Interviewer: What surface does this antibody cover?

Designer: A patch of helices and adjoining loop on serine/threonine-protein phosphatase 5 from Fungi incertae sedis, mixing hydrophobic side chains with charged ones.

Interviewer: The target sequence is: MSSSNETRTSIEIAEEIKKQANTLFAEKKYLKAIEEYTKAIELNPNVPAYYTNRAQCYILTEGYGAAIM

The starting Fv is: VH: EVQLVESGGGLIQPGGSLRLSCAASGLTIRYYHMSWVRQAPGKGLEWVSVILDDGNTYYADSVKGRFTISRDNSKNTLYLQMNSLRAEDTAVYYCARDIAYNPSWGQGTLVTVSS VL: DIQMTQSPSSLSASVGDRVTITCQASQDIGSLLNWYQQKPGKAPKLLIYDADSLETGVPSRFSGSGSGTDFTFTISSLQPEDIATYYCQQLKYFPLTFGQGTRLEIK

This is the structural model for those sequences.
Amino acid sequence: MSSSNETRTSIEIAEEIKKQANTLFAEKKYLKAIEEYTKAIELNPNVPAYYTNRAQCYILTEGYGAAIM
Amino acid sequence: EVQLVESGGGLIQPGGSLRLSCAASGLTIRYYHMSWVRQAPGKGLEWVSVILDDGNTYYADSVKGRFTISRDNSKNTLYLQMNSLRAEDTAVYYCARDIAYNPSWGQGTLVTVSS
Amino acid sequence: DIQMTQSPSSLSASVGDRVTITCQASQDIGSLLNWYQQKPGKAPKLLIYDADSLETGVPSRFSGSGSGTDFTFTISSLQPEDIATYYCQQLKYFPLTFGQGTRLEIK
């Protein structure tokens, strides 16, 4: 393992953030999960699952989230 | 860290126009909903407008038809075009990122509408 | 439009007191309600989101509860730095209305 390999790619960071968002989703903290999925999208915008997971959070907040969808 | 910096406020006569800017750093505004909230001197907070990440916009009835929210994603900047200004539009105008989870606010820019 | 009625409009309390502020929505808003603290000359600061979730870095003496139309904000033991105006905001229906605010002072 190279000693210079301490930086993670934006793809790897986005996946770690998505896992944090999934934990928040499981805890029904949907607004905070939306925040984390959006950070993951910002880092790696070509992953459909980030968008569909976030859309599910919007639906489950029942209100402006439903209107936003 | 996220910073939102409003500018463009000032003194204007009734019927005039101003354009407010909110320069963002530490986030890419195209992926967030962005809002304007105002506060008249000595008064409470009043929601003004939002632009969603899909580009849809919504306004308070008090400003509908006179104000236009927009953004320039290439400049990472949110705007509020204010036309036909009235004395009751006098307020500090804040930008905030997102709607329901909004931990980041600017420091505000003062708009005074007075003859 | 959803009317948000805060009670009381102003409040005076001593350091160490339990402080309670209420917010009533004119329609059911579920849990889509935030609480903000605002000190003079400053932007609002998010304290509580989604009725009862504490924002990162906010002291644990602050809490929120409620759902539907009746919501409560509590400071369990008032500190001198908690002097501010507190606002609720509903987030279910546009326009996203605020309560009129509660000014909190130390006796």

How should I read the results?

Designer: All structures and outcomes are computed predictions, untested by experiment. Numbering runs sequentially along each chain. Antibody residues are marked VH or VL, and all others belong to the target. Each candidate is compared with the parent sequence, the best design so far.

Interviewer: What comes of VH Y31→F and H33→P in CDR-H1, with VH Y101→F and N102→R in CDR-H3?

Designer: This is a far better predicted binder and becomes the parent sequence. The pose shifts, and VH F101 lies against target L31, Y58, G63 and Y64, whereas the tyrosine met K32 and E35. That less polar setting plausibly suits phenylalanine. VH R102 forms a salt bridge to E35, where asparagine had no steady contact.

VH F31 keeps I41 and E42, adding P45 and a backbone hydrogen bond to R54. VH P33 trades histidine's hydrogen bond to target Y58 for packing against Y64, while VH T28 releases E42. No single mutation can take the credit.

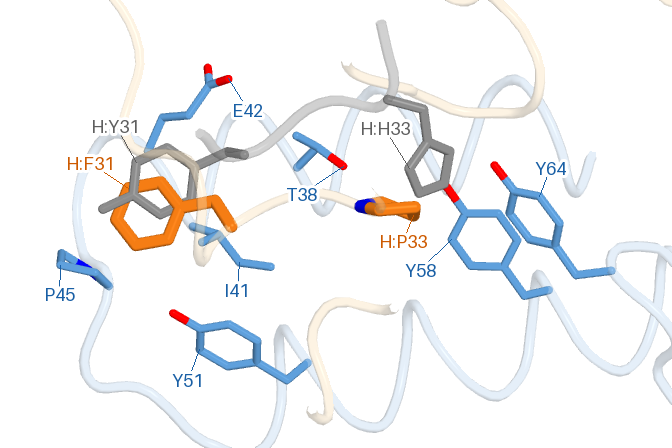
VH Y31→F and H33→P near target I41, E42 and Y64, with old side chains gray, new ones orange and target residues blue. Throughout, dashed lines are the polar contacts of just the one model drawn; the discussion ignores those that don't recur across predictions.

Interviewer: And VH L52→K in CDR-H2, with VL F94→Y and L96→H in CDR-L3?

Designer: They are predicted to impair binding severely. All three original side chains rest against target Y64, and the candidate cannot be placed reliably. Surrounding that ring with more polar groups may be costly.

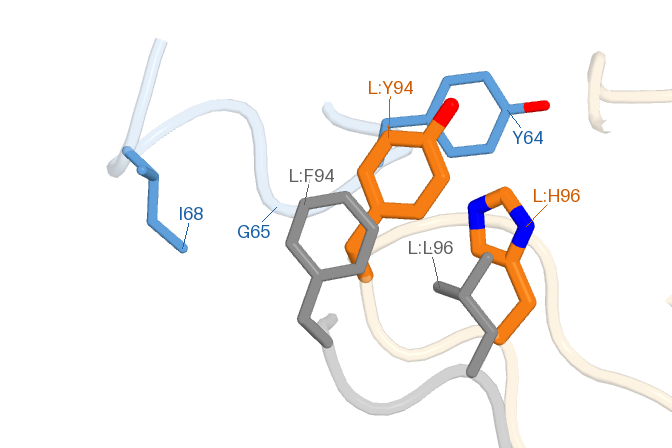
VL F94→Y and L96→H overlaid on the parent pose near target Y64, G65 and I68.

Interviewer: What about VH Y32→Q and P33→M, with VL L91→Y and Y93→T?

Designer: The candidate scores far below the parent sequence. It adopts a different pose, with VH M33 against target P48 and T52. VH Y32's hold on T38 and E42 is gone, as is VL L91's backbone hydrogen bond with Y64. The other new residues only graze the target.

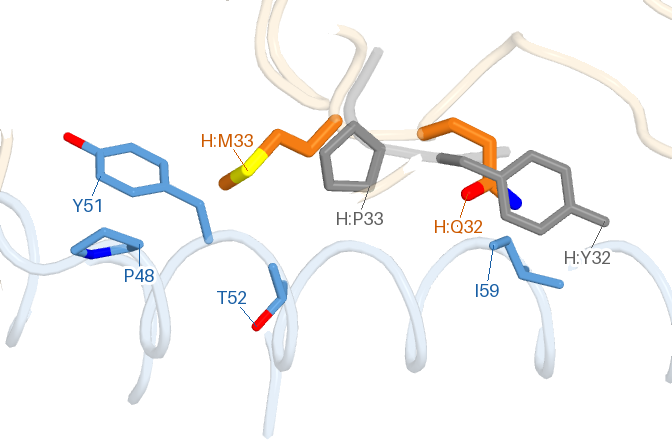
VH P33→M and Y32→Q near target P48, T52 and I59, with the parent overlaid on the candidate's pose.

Interviewer: How do VH Y58→F, VL L32→Y and VL L91→D fare?

Designer: They are predicted to be strongly deleterious, and no dependable pose emerges. In the parent, VH Y58 meets target I68, VL L32 in CDR-L1 skims T61 to G63, and VL L91 bonds to Y64's backbone. Extra bulk or negative charge near E62 might be unwelcome.

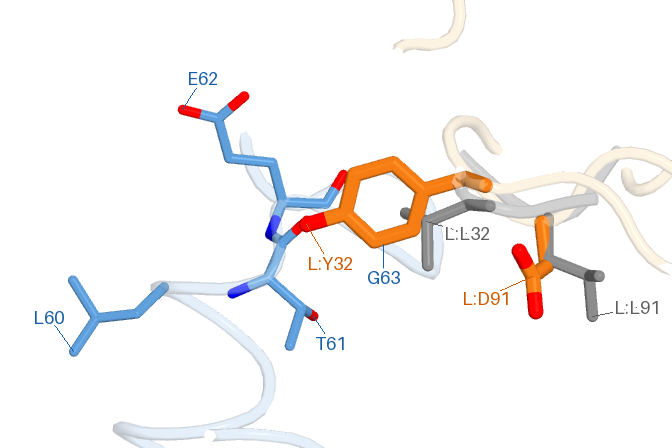
VL L32→Y and L91→D overlaid on the parent pose near target T61, E62 and G63.

Interviewer: Suppose VH P33→Y and R102→N accompany VL Y93→T?

Designer: Expected affinity falls sharply, leaving the pose uncertain. Asparagine cannot replace VH R102's salt bridge to target E35, and tyrosine may crowd the spot where VH P33 meets Y64. VL Y93 has no steady contact to lose.

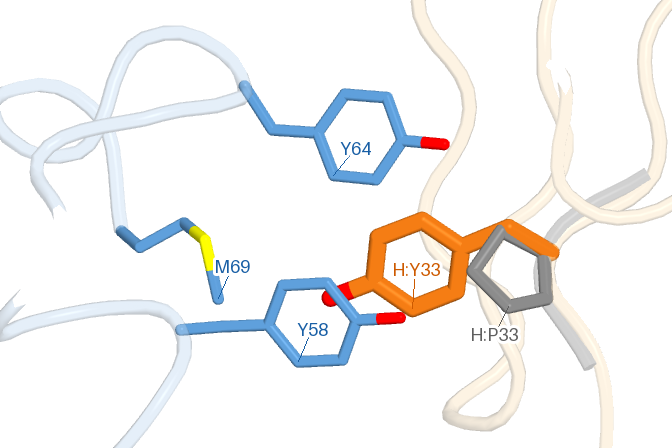
VH P33→Y overlaid on the parent pose near target Y58, Y64 and M69.

Interviewer: What of VH F31→Y, Y32→R and F101→D, plus VL F94→Y?

Designer: That makes a much poorer predicted binder, with no trustworthy placement. Aspartate would put a charge where VH F101 covers target L31 and Y64, and arginine removes the VH Y32 ring from T38 and E42. Both seem more disruptive than the two added hydroxyls, though the effects are not separated.

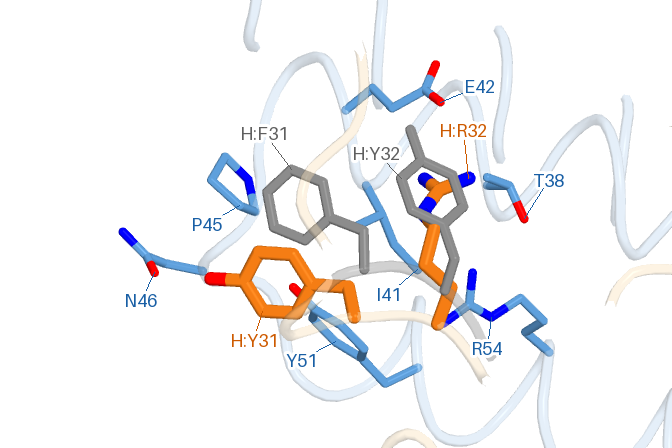
VH F31→Y and Y32→R overlaid on the parent pose near target T38, I41 and E42.

Interviewer: And VH I29→L, L52→F and D54→N, with VL F94→M?

Designer: These are predicted to improve binding, and all four carry forward. In CDR-H2, VH F52 reaches target I68 as well as the Y64 that leucine touched. VH N54 hydrogen-bonds to I68's backbone where aspartate had no steady contact, perhaps because an amide can donate a hydrogen bond. VL M94 keeps Y64 but loses G65, and VH position 29 still makes no lasting contact. Elsewhere, VH D98 gains a hydrogen bond to target Y58.

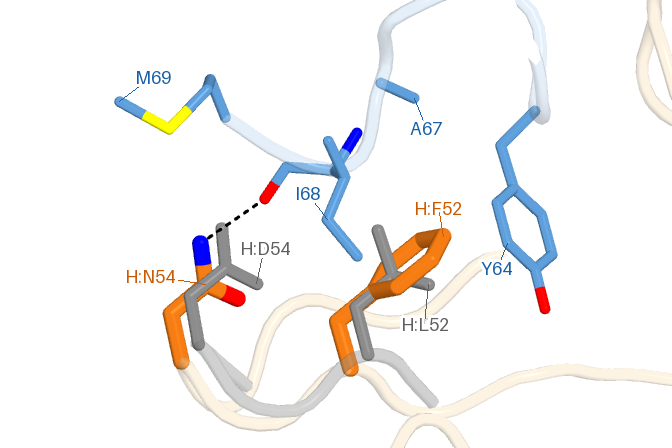
VH L52→F and D54→N near target Y64, A67, I68 and M69.

Interviewer: What happens with VH R30→I, F31→Q, N54→I and Y58→V?

Designer: The candidate scores below the parent sequence. VH Q31 retains target I41 and R54 but loses E42 and P45, and isoleucine cannot make VH N54's hydrogen bond. VH I30 remains peripheral and VH V58 still meets A67. VL K92's backbone bond with Y64 also goes, and new contacts with A67 apparently do not compensate.

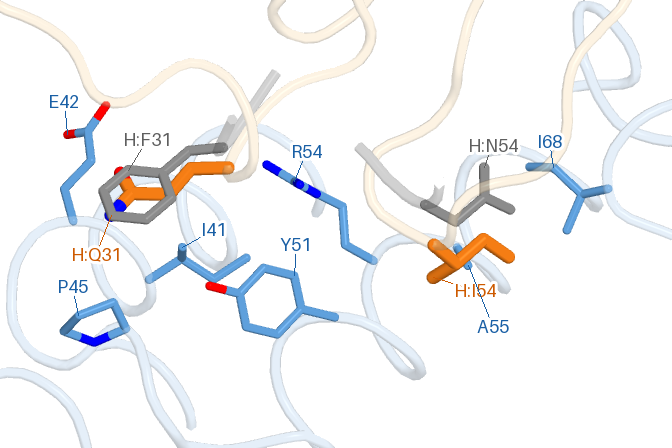
VH F31→Q and N54→I near target I41, P45, R54 and I68.

Interviewer: How about VH P33→L, Y58→M and D98→Y?

Designer: They are expected to reduce affinity greatly. VH D98 hydrogen-bonds to target Y58 and Y64, whereas its bulky replacement only brushes Y64. VH M58 also loses A67. VH L33 packs more closely against Y64 than proline does, but the losses seem to outweigh such gains.

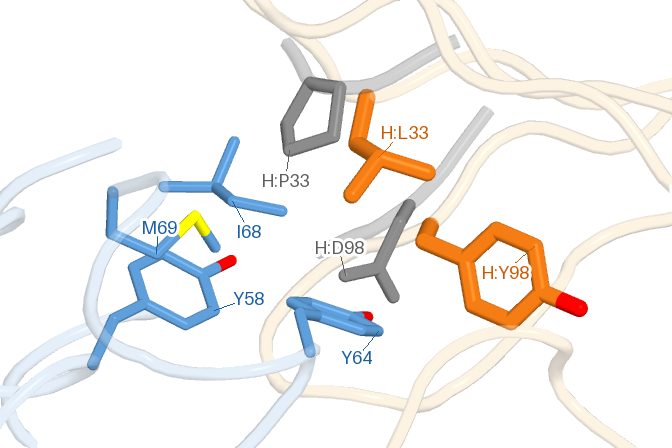
VH P33→L and D98→Y near target Y58 and Y64.

Interviewer: And VH F31→Q, Y32→P and R102→K?

Designer: Predicted binding is far poorer, with no reliable pose. The two rings covering target T38, I41, E42 and P45 disappear, and proline may distort CDR-H1. Lysine preserves the charge that pairs with E35, though not arginine's geometry.

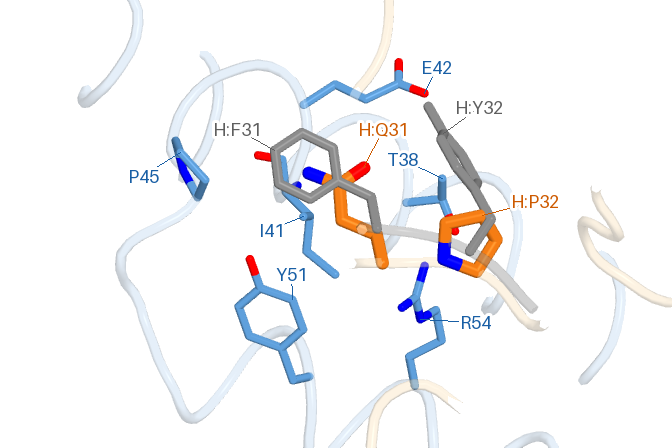
VH F31→Q and Y32→P near target T38, I41, E42 and P45.

Interviewer: Where do VH Y32→N, F52→P, I99→L and F101→I land?

Designer: They score far below the parent sequence. The pose shifts and the CDR-H3 residues roughly exchange partners. VH L99 leaves target E35 and T38 for L31, Y58 and Y64, while VH I101 leaves the tyrosines for K32 and E35. VH N32 keeps a hydrogen bond to E42 without the ring's packing, and VH P52 loses Y64. Shape, as well as hydrophobicity, appears to matter.

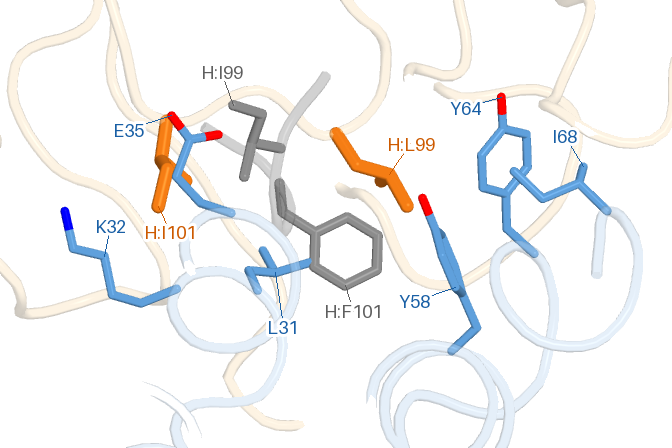
VH F101→I and I99→L near target L31, E35, Y58 and Y64, with the parent overlaid on the candidate's pose.

Interviewer: What about VH F52→Y with VL L32→D, Y93→R and L96→F?

Designer: The set is predicted to be deleterious. None of the new residues holds a steady contact, whereas VH F52 and VL L96 both rest on target Y64 in the parent. VH D98 and VH F101 lose Y64 too, suggesting that the fit around this ring is easily disturbed.

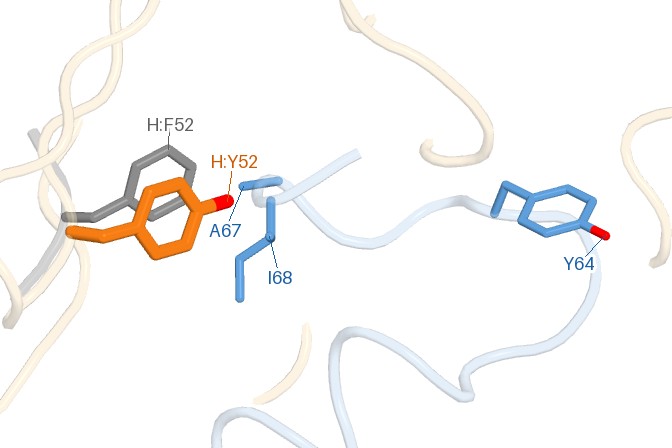
VH F52→Y near target Y64, A67 and I68.

Interviewer: And VH F31→A, Y32→R, F52→L and D98→G?

Designer: A large drop in affinity is expected, and the pose is unresolved. Three contacting rings are removed, and glycine has no side chain to replace VH D98's bonds to target Y58 and Y64. Any of these losses could contribute.

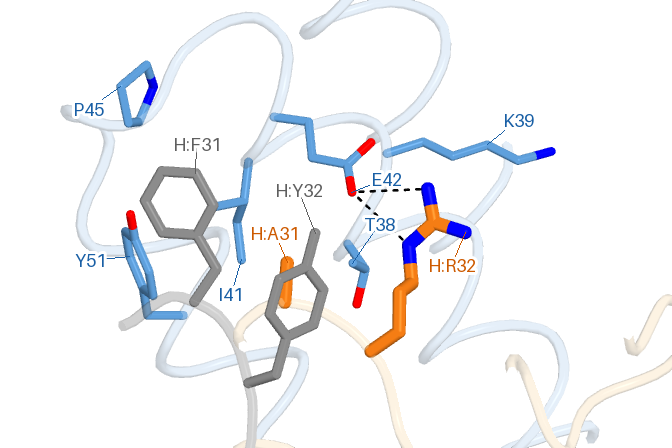
VH F31→A and Y32→R near target T38, I41, E42 and P45.

Interviewer: What follows from VL S31→T, D50→I and Y93→P?

Designer: They are predicted to be beneficial and join the parent sequence. In CDR-L2, VL I50 meets target L31 as aspartate did, but a hydrocarbon is plausibly a better neighbor for leucine. VL T31, like serine, has no steady contact, and VL P93, like tyrosine, only grazes G65. VH F101 adds T61. Such small contact changes do not settle the cause.

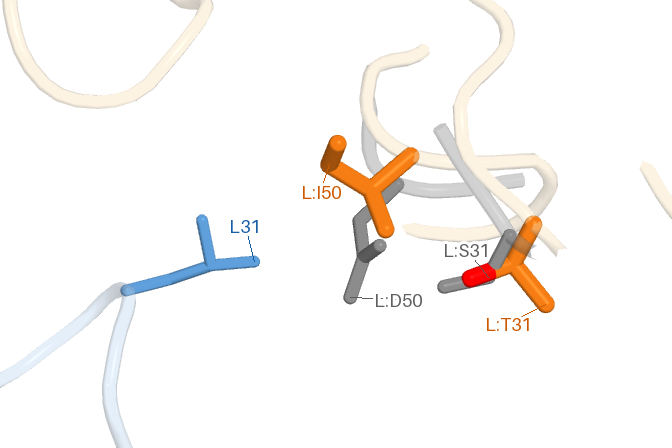
VL D50→I and S31→T near target L31.

Interviewer: How do VH Y58→W, D98→G and A100→D compare?

Designer: They are predicted to impair binding greatly, and no convincing pose results. Glycine removes the hydrogen bonds to both target tyrosines, while aspartate would bring charge to VH A100's place against L31 and I34. Tryptophan may also disturb VH Y58's hydrogen bond to A67's backbone.

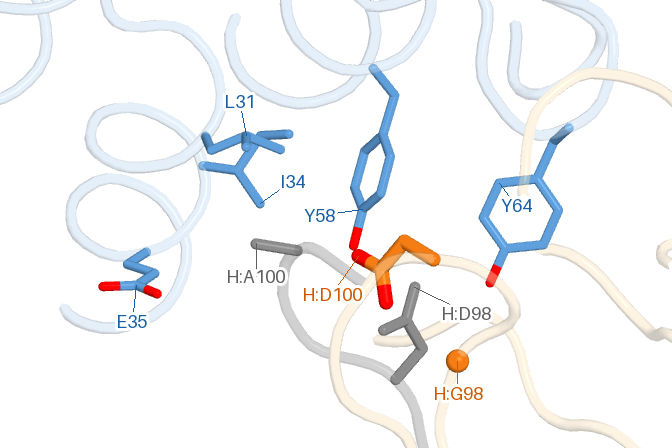
VH A100→D and D98→G overlaid on the parent pose near target L31, I34, Y58 and Y64.

Interviewer: Which design is best overall?

Designer: The one combining VH I29→L, Y31→F, H33→P, L52→F, D54→N, Y101→F and N102→R with VL S31→T, D50→I, Y93→P and F94→M. It is a far better predicted binder than the start, with a confidently modelled interface.

Its sequence is: VH: EVQLVESGGGLIQPGGSLRLSCAASGLTLRFYPMSWVRQAPGKGLEWVSVIFDNGNTYYADSVKGRFTISRDNSKNTLYLQMNSLRAEDTAVYYCARDIAFRPSWGQGTLVTVSS VL: DIQMTQSPSSLSASVGDRVTITCQASQDIGTLLNWYQQKPGKAPKLLIYIADSLETGVPSRFSGSGSGTDFTFTISSLQPEDIATYYCQQLKPMPLTFGQGTRLEIK

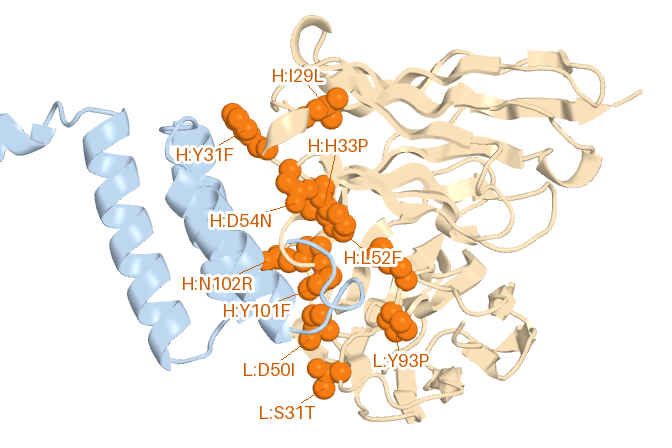
The final complex, with the target pale blue, the binder pale orange and side chains differing from the start as orange spheres.

Interviewer: What does this target want from a binder?

Designer: The predictions favor nonpolar packing around target Y64, supplied by VH F52, VH F101, VL M94 and VL L96. They also favor VH A100 and VL I50 against L31, and aromatic rings at VH 31 and 32 over the T38 to P45 stretch.

The favored polar contacts are specific. VH D98 bonds to target Y58 and Y64, and salt bridges join VH R102 to E35, VH D53 to R54 and VL K92 to E62. The target's Y64 to M69 backbone bonds with VH N54, VH N56, VH Y58 and the backbone of VL 91 and 92.

The predictions disfavor candidates that put charge into the nonpolar contacts, enlarge VH P33, or replace VH Y32 or VH D98. Because the mutations come in groups, each preference at a single position remains an inference.